Biochemist: The target is the Moraxella thioesterase putative domain-containing protein: MMKPLSYFLDRIPAASSLDIRVLEHDASCVRLLLPYQGNTNHHQTMFGGSLSLATTLAGWAILYENVPKVDGNIVIKSSQMRYLAPAPSDVEVVAELDDMDCQSVKEAFERFGRARVNVVCRLYCDQKDVGHFSGIYVAIKPNDTHQ

The starting minibinder is: SMDPFDARGLNEAQVRERFAEAARANGYTLRRMRVPDLDDEGYVSVRAVVTDPSGALYDVLWVYFGEDARSLLVMRRIN

Predicted starting complex, target first:
């Protein structure tokens, strides 16, 4: 039985502490809301650490949507974040994978027991581009000792 | 389909040349190529557009996992 995405997100205290909410999720797109309330810096804009956490989670989530048999065994290997503009209100984080990446990760996981993908996330505040994130994630088939 | 090659230690120019050779050897004409991923652990990805002798156009994703010496090819017709 594959666990829903919410099972894992509810068990990450950092996501709960930032009040991150899932707006939509499927194999091609994950959209999260990072509320301004509770996530501000001392300049009255969105804290960069909150933005980085939200994009990290979005990338994690879209890989999970593609390989749910991973049972949460996904790690981020590296990431880069570009902050393009200050965000003075709620931010939407969008992770997307095209059909070929989706097919590649599913096939790699099935054939090799692992998948690796670079996920790009975009950040929007009032529909304006406020940041770009790129993260390399690895999904590894869980050990058999346990299911 | 294309024959895999060992991409460990290759730079982008070498990956491009080896991929183009593999494409030609399998009857494809290379139209466009990018190497979005190439790292020091031997992971490589190639995105390409090729045509076959019938004029069919394909998007191609080739991925090489240097740790396992394994590769994966995804091709999708686009015309």
């Amino acid at each position: 039985m594959m666990k829903p995405l919410s099972y894992f997100l509810d068990r990450i205290p950092a996501a709960s502490s930032l009040d991150i909410r899932v707006l939509e999720h499927d194999a091609s797109c994950v959209r999260l809301l990072l509320p301004y309330q509770g996530n501000t810096n001392h300049h009255q804009t969105m804290f960069g650490g909150s933005l980085s956490l939200a994009t990290t989670l979005a990338g994690w989530a879209i890989l999970y949507e593609n390989v749910p048999k991973v049972d949460g065994n996904i790690v981020i290997k590296s990431s880069q974040m570009r902050y393009l503009a200050p965000a003075p209100s709620d931010v939407e984080v969008v992770a997307e994978l095209d059909d070929m990446d989706c097919q590649s990760v599913k096939e790699a996981f099935e054939r090799f027991g692992r998948a690796r993908v670079n996920v790009v996330c975009r950040l929007y505040c009032d529909q304006k581009d406020v940041g770009h994130f790129s993260g390399i994630y690895v999904a590894i088939k869980p050990n058999d000792t346990h299911q | 389909s294309m024959d895999p090659f060992d991409a460990r230690g290759l730079n982008e120019a070498q990956v491009r040349e080896r991929f183009a050779e593999a494409a030609r050897a399998n009857g494809y004409t290379l139209r466009r190529m990018r190497v979005p991923d190439l790292d020091d652990e031997g992971y490589v990805s190639v995105r390409a557009v090729v045509t076959d002798p019938s004029g069919a156009l394909y998007d191609v994703l080739w991925v090489y996992f240097g740790e396992d010496a394994r590769s994966l090819l995804v091709m999708r017709r686009i015309n």

Structural biologist: All structures and binding outcomes here are computed predictions, not measurements.

Biochemist: The first step mutates binder Arg47 to Val, Val63 to Ile and Val74 to Ile. Arg47 forms salt bridges with target Asp98 and Asp101, Val63 grazes target Ser104, and Val74 rests on target Met100, Gln103 and Ser104. Does recognition improve?

Structural biologist: No, predicted recognition worsens, so the starting design remains the template, the best so far. Both isoleucines keep the old contacts, but Val47 has no steady partner. Losing its salt bridges probably outweighs those gained elsewhere.

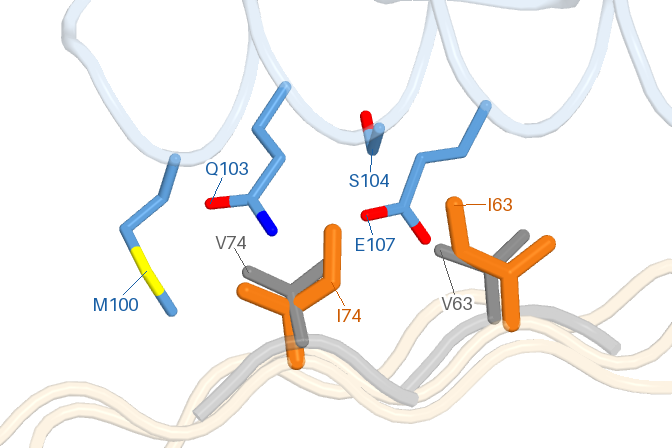
Binder Val74 to Ile and Val63 to Ile near target Met100, Gln103 and Ser104, with old side chains gray, new ones orange and target residues blue. Each close-up shows one of several predicted models, with close polar atoms joined by dashes; the text follows the consensus of the predictions, so the two can differ.

Biochemist: Summarise the consequence of binder Arg47 to Tyr, Val74 to Asn and Arg76 to Thr. Arg76 pairs with target Asp99.

Structural biologist: Greatly reduced predicted binding, with no reliable docking. Removing both arginines plausibly leaves the target's acidic patch without partners.

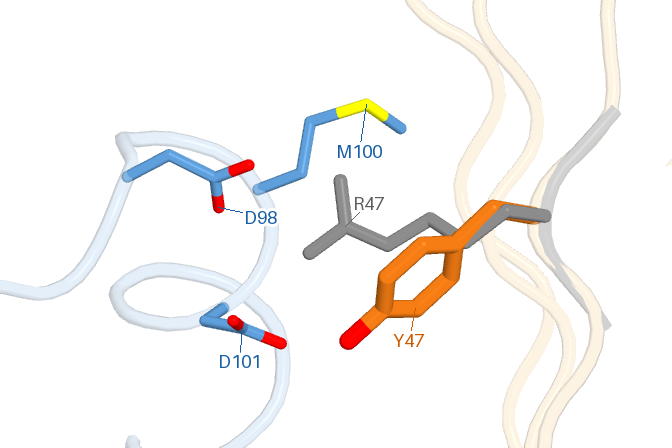
Arg47 to Tyr, overlaid on the template's pose, near target Asp98 and Asp101.

Biochemist: Are binder Val60 to Ile, Leu72 to Tyr and Val74 to Ser harmful or helpful? Val60 brushes target Met100; Leu72 lies against target Glu107, Ala108, Arg111 and Phe112.

Structural biologist: Harmful, in the model. Tyr72 contacts only target Ser104 and Glu107, and Ser74 hardly reaches Met100. Poorer nonpolar coverage of this target helix may be responsible.

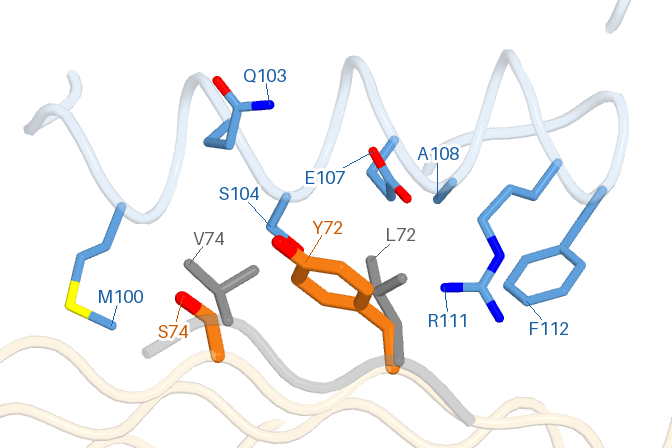
Leu72 to Tyr and Val74 to Ser beside target Met100, Ser104, Glu107 and Phe112.

Biochemist: Do binder Asp39 to Gln, Arg47 to Tyr and Asp59 to Ile improve recognition? Asp39 pairs with target Arg116, and Asp59 touches target Met100.

Structural biologist: No, predicted recognition falls sharply, and the placement is uncertain. Neutral side chains at binder positions 39 and 47 cannot form salt bridges, a likely cost.

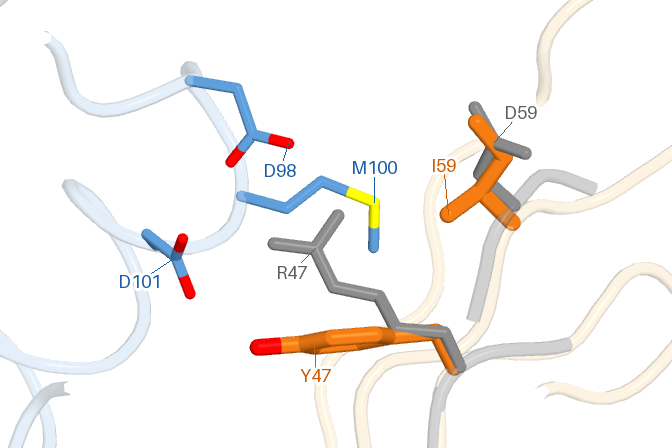
Arg47 to Tyr and Asp59 to Ile, overlaid on the template's pose, near target Asp98, Met100 and Asp101.

Biochemist: What follows from binder Asp37 to Pro, Asp39 to Asn and Leu73 to Lys? Asp37 skims target Asn118, Asp39 has its salt bridge, and Leu73 has no steady contact.

Structural biologist: Much weaker predicted binding, without a dependable complex. Asn39 lacks the charge for target Arg116, and proline may distort the binder's strand.

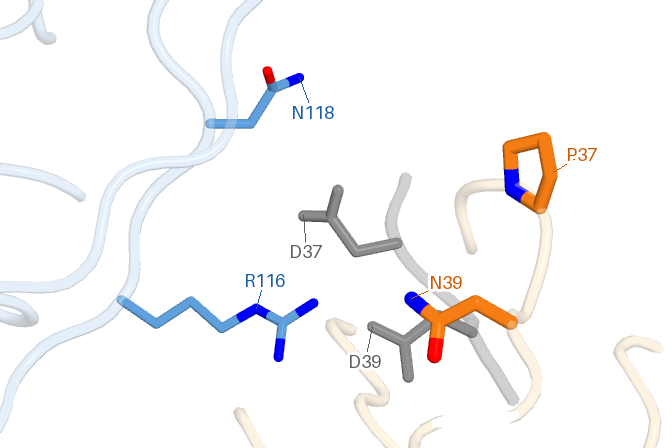
Asp39 to Asn and Asp37 to Pro, overlaid on the template's pose, near target Arg116 and Asn118.

Biochemist: Do binder Asp39 to Glu, Glu41 to Gln and Arg47 to Glu hurt or help? Each starts in a salt bridge, Glu41's being with target Lys77.

Structural biologist: They are predicted to hurt badly, leaving no convincing arrangement. Glu47 would face the target's aspartates, which probably repel it.

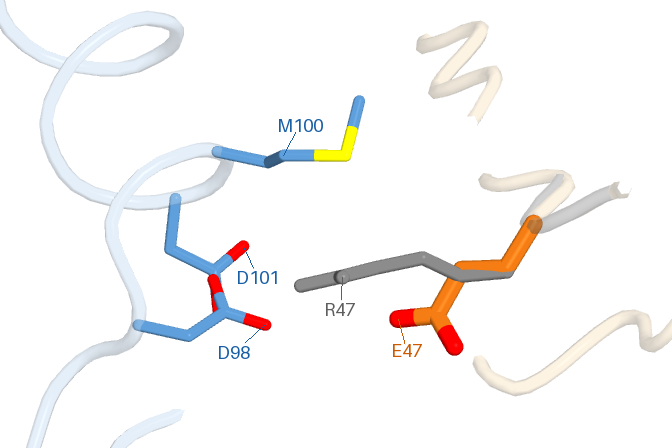
Arg47 to Glu, overlaid on the template's pose, near target Asp98 and Asp101.

Biochemist: Is recognition better with binder Glu41 to His, Arg47 to Pro and Leu73 to Asn, which replace two charge partners and a noncontacting residue?

Structural biologist: No, it is modelled as far worse, with no settled position. Beyond the lost charges, Pro47 lacks the backbone hydrogen donor that strand pairing uses, and may disturb the sheet.

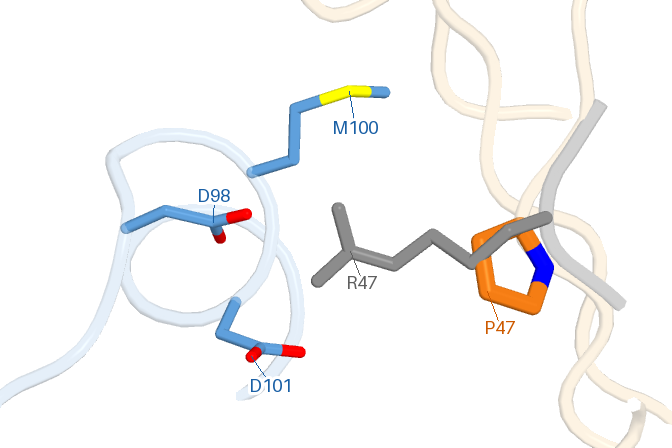
Arg47 to Pro, overlaid on the template's pose, near target Asp98 and Asp101.

Biochemist: Summarise binder Arg47 to Pro with Val60 to Arg and Ser71 to Arg. Ser71 lightly touches target Arg111 and Phe112.

Structural biologist: Greatly reduced predicted binding, and docking is unresolved. Arginines added elsewhere apparently cannot compensate for Pro47, and may bring problems of their own.

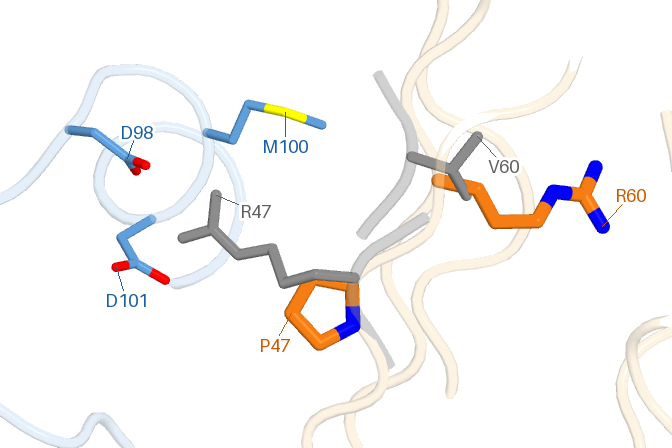
Arg47 to Pro and Val60 to Arg, overlaid on the template's pose, near target Asp98, Met100 and Asp101.

Biochemist: Are binder Arg47 to Tyr, Leu61 to Phe and Arg70 to His harmful or helpful? Leu61 leans on target Met100, Arg70 on target Phe112.

Structural biologist: Very harmful, by prediction, with no trustworthy complex. The missing Arg47 is again a suspect, though Phe61 might also crowd the interface.

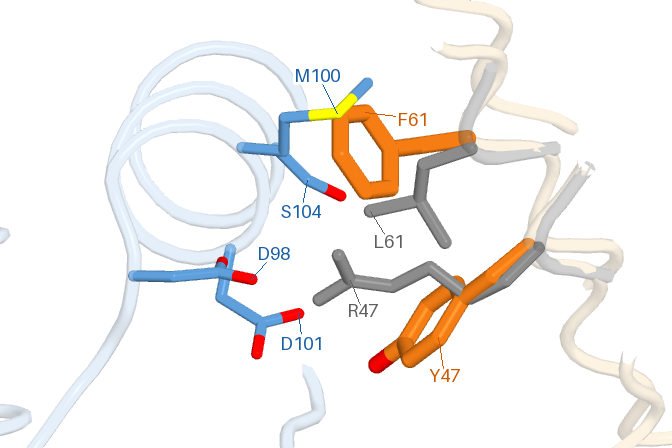
Arg47 to Tyr and Leu61 to Phe, overlaid on the template's pose, near target Asp98, Met100 and Asp101.

Biochemist: Do binder Asp59 to Ala, Phe65 to Met and Glu67 to Arg improve recognition? Asp59 contacts target Met100, Phe65 meets target Ala108 and Phe112, and Glu67 pairs with target Arg114.

Structural biologist: Yes, predicted recognition improves, and this becomes the template. Ala59 keeps the Met100 contact, and Met65 lies against target Phe112 and Arg114. Arg67 puts like charge near Arg114, but binder Asp68 takes over the salt bridge. Removing Asp59's charge beside a methionine may help, though no mutation is isolated.

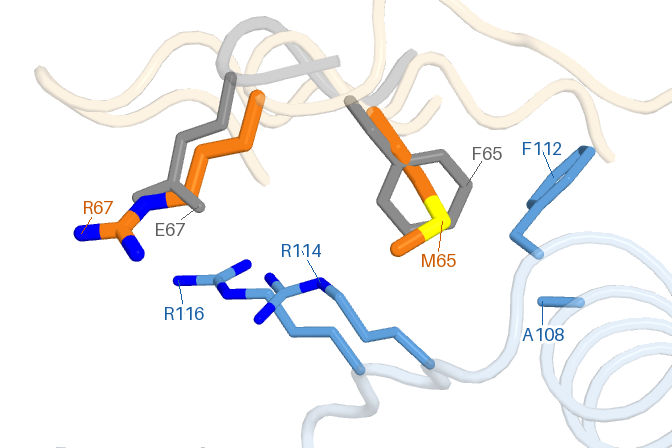
Phe65 to Met and Glu67 to Arg near target Ala108, Phe112 and Arg114.

Biochemist: What about binder Asp37 to Ser, Tyr43 to Asp and Arg76 to Thr? Asp37 is peripheral, Tyr43 rests on target Arg116, and Arg76 now touches target Met100 and hydrogen-bonds to Gln103.

Structural biologist: Reduced predicted binding. Ser37 gains a hydrogen bond and Asp43 a salt bridge, both to target Arg116, but Thr76 scarcely reaches Met100. The new bonds may not repay losing Arg76's reach and Tyr43's ring.

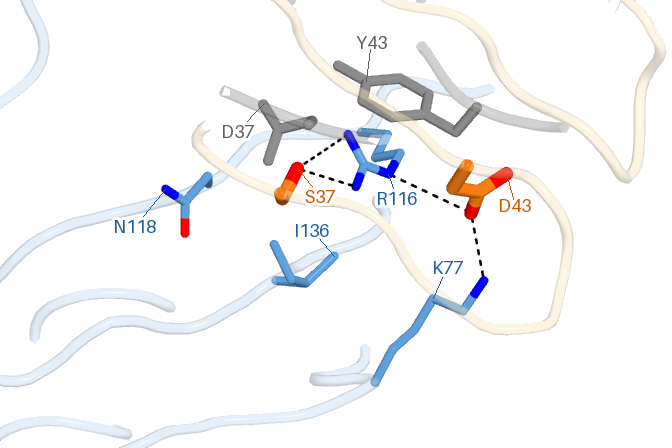
Tyr43 to Asp and Asp37 to Ser near target Arg116 and Asn118.

Biochemist: Do binder Phe5 to Pro, Ala20 to Glu and Met65 to Tyr hurt or help? Only Met65 has steady contacts, with target Phe112 and Arg114.

Structural biologist: They are predicted to help, and all carry into the new template. Tyr65 spans target Ala108, Phe112, Arg114, Ala115 and Arg116, and hydrogen-bonds to Arg116's backbone. Binder Ser71 gains a backbone hydrogen bond to target Arg111. A broad ring with a polar tip plausibly suits this spot, though the two noncontacting mutations could contribute.

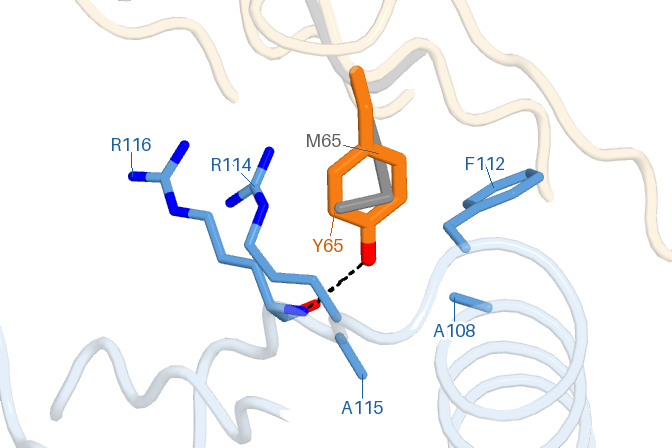
Met65 to Tyr among target Ala108, Phe112, Arg114, Ala115 and Arg116.

Biochemist: Do binder Met2 to Ile, Leu38 to Ala and Leu72 to Val improve recognition? Only Leu72 has steady partners: target Ser104, Glu107, Ala108 and Phe112.

Structural biologist: No, predicted recognition worsens. Val72 keeps those partners, but binder Tyr65 and Asp68 lose target Arg114, and binder Arg76 loses its hydrogen bond. The shorter side chain may shift how the binder sits.

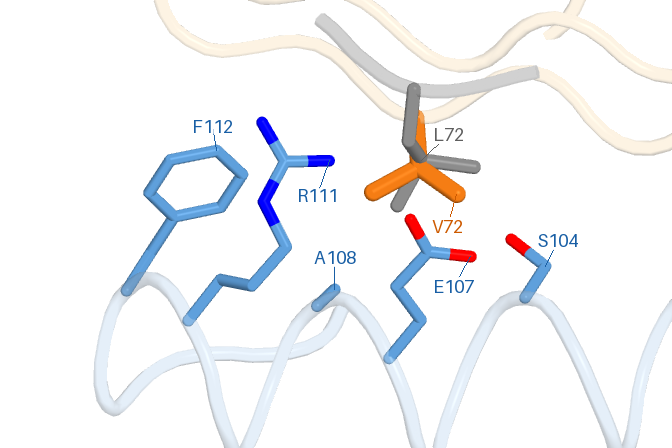
Leu72 to Val against target Ser104, Glu107, Ala108 and Phe112.

Biochemist: Summarise binder Leu72 to Val again, now with Met33 to Ile and Ser45 to Ala, both at noncontacting positions.

Structural biologist: Greatly reduced predicted binding. Val72 retains its neighbours, yet despite gains elsewhere, binder Arg47 loses target Asp98 and binder Tyr65 loses its hydrogen bond. The local contacts don't explain so large a drop.

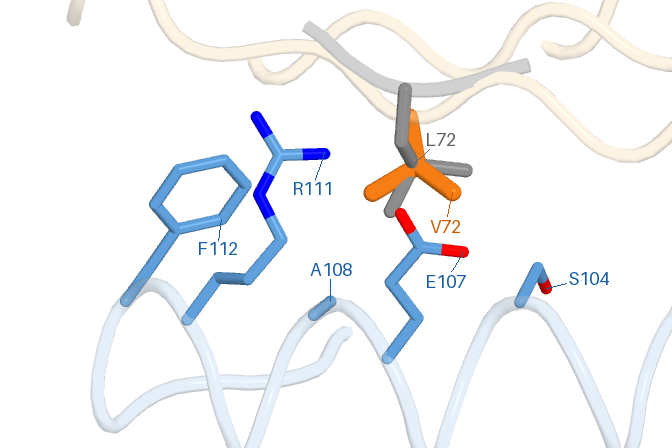
Leu72 to Val beside target Ala108, Arg111 and Phe112.

Biochemist: Are binder Tyr65 to Leu, Asp68 to Trp and Leu72 to Phe harmful or helpful? All three original residues engage target Phe112 or Arg114.

Structural biologist: Very harmful, in the prediction, with no credible docking. Tyr65's hydroxyl and Asp68's charge disappear, and the added rings may be too bulky.

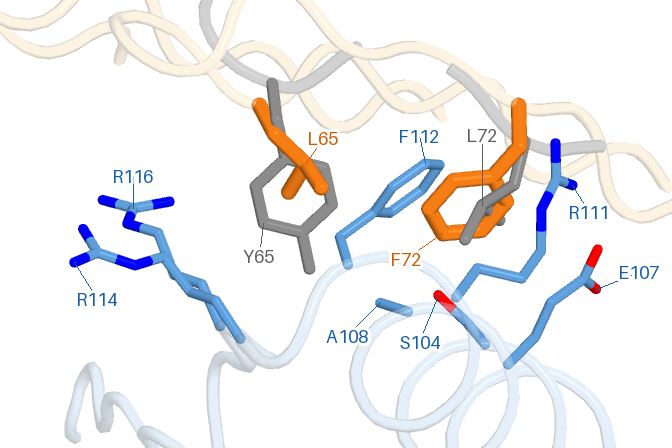
Leu72 to Phe and Tyr65 to Leu near target Ala108, Phe112 and Arg114.

Biochemist: Does recognition improve with binder Leu61 to Val, Tyr65 to Val and Ser71 to Thr? The originals hold target Met100, the patch around Phe112, and Arg111, respectively.

Structural biologist: No, predicted recognition is far worse, and placement is unreliable. The shorter valines probably leave gaps against the target.

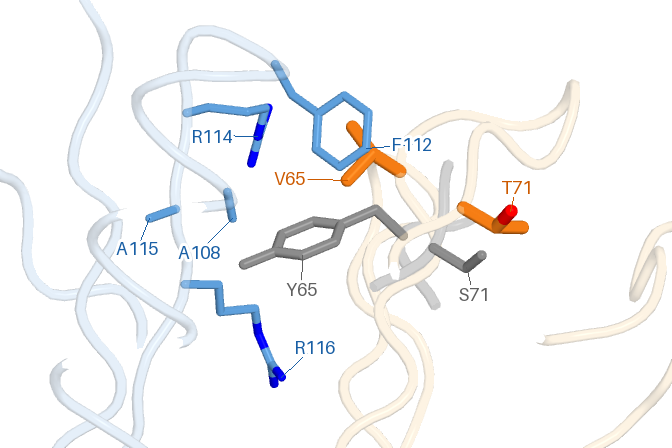
Tyr65 to Val and Ser71 to Thr near target Phe112, Arg114 and Arg116.

Biochemist: What follows from binder Asp37 to Glu, Arg47 to Gln and Arg70 to Phe? Asp37 grazes target Ile136, Arg47 bridges the target aspartates, and Arg70 touches target Phe112.

Structural biologist: Much weaker predicted binding, with no clear pose. Glutamine is polar but uncharged, which suggests, alongside the earlier replacements, that binder position 47 needs positive charge.

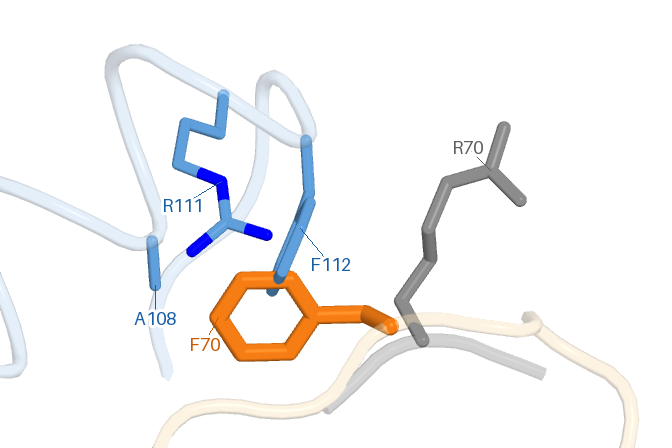
Arg70 to Phe, overlaid on the template's pose, near target Arg111 and Phe112.

Biochemist: Do binder Leu61 to Phe, Arg67 to Glu and Met75 to Ala hurt or help? Leu61 and, faintly, Met75 touch target Met100. Arg67 rests on target Arg114, close to its positive charge and Lys77's.

Structural biologist: They hurt greatly in the model, which finds no convincing complex. Restoring Glu67 looks electrostatically sensible, so crowding by Phe61 or lost packing from Met75 may be responsible.

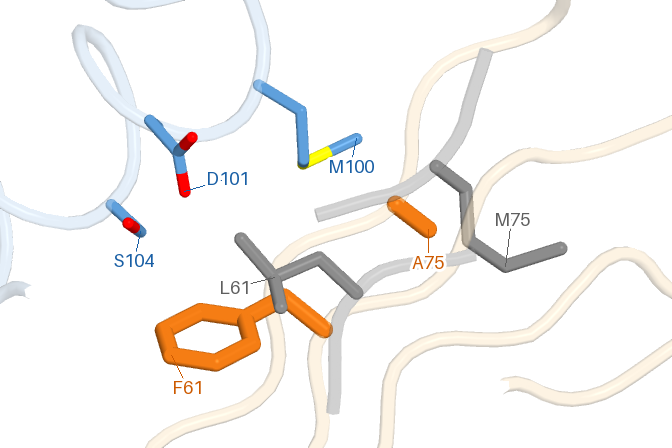
Leu61 to Phe and Met75 to Ala near target Met100, Asp101 and Ser104.

Biochemist: Is recognition improved by binder Leu61 to Val, Tyr65 to Asn and Arg76 to Gln? Leu61 and Tyr65 pack as before; Arg76 contacts target Asp99, Met100 and Gln103.

Structural biologist: No, predicted recognition drops steeply. Val61 still meets target Met100 and adds Ser104, but Asn65 has no steady contact and Gln76 keeps only Met100. New salt bridges elsewhere apparently cannot replace the lost packing and polar bonds.

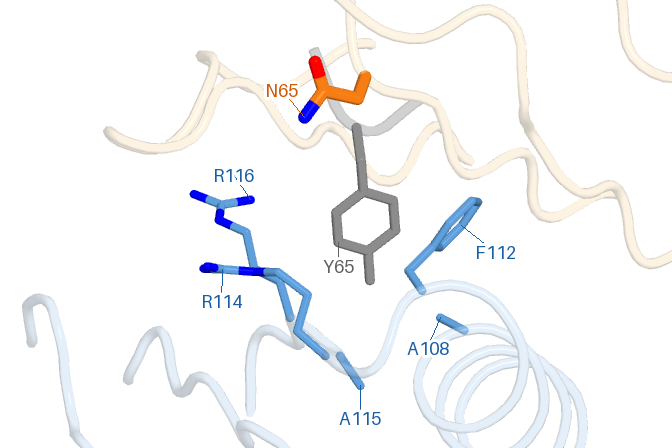
Tyr65 to Asn near target Phe112, Arg114 and Arg116.

Biochemist: Which design is best overall?

Structural biologist: The template carrying Phe5 to Pro, Ala20 to Glu, Asp59 to Ala, Phe65 to Tyr and Glu67 to Arg. Its interface is confidently modelled, and predicted binding is far better than at the start. Its sequence is: SMDPPDARGLNEAQVRERFEEAARANGYTLRRMRVPDLDDEGYVSVRAVVTDPSGALYAVLWVYYGRDARSLLVMRRIN

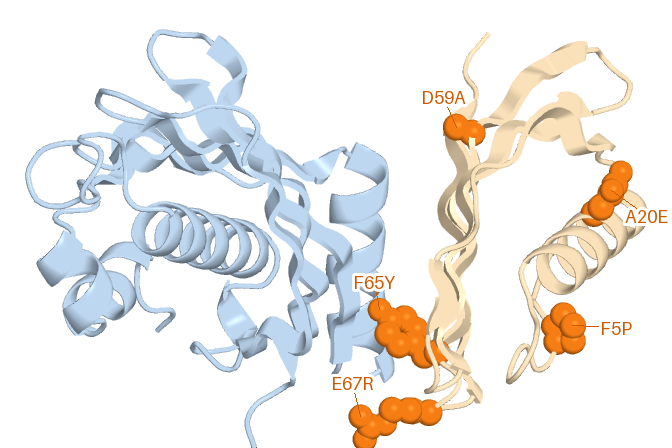
The final complex, target pale blue and binder pale orange, with side chains differing from the start as orange spheres.

Biochemist: What does this target want from a binder?

Structural biologist: The predictions favor nonpolar packing along the target helix from Met100 to Phe112, using binder Ala59, Leu61, Leu72 and Val74, with Tyr65 reaching the adjoining strand's backbone. Around that, they favor complementary charges: binder Arg47 and Arg76 for target Asp98, Asp101 and Asp99, and binder Asp39, Glu41 and Asp68 for target Arg116, Lys77 and Arg114, respectively. They disfavor replacing either of those arginines, resizing Leu61 or Leu72, shrinking Tyr65, making Val74 polar and putting proline in strands. Because mutations always come in groups, each preference remains an inference.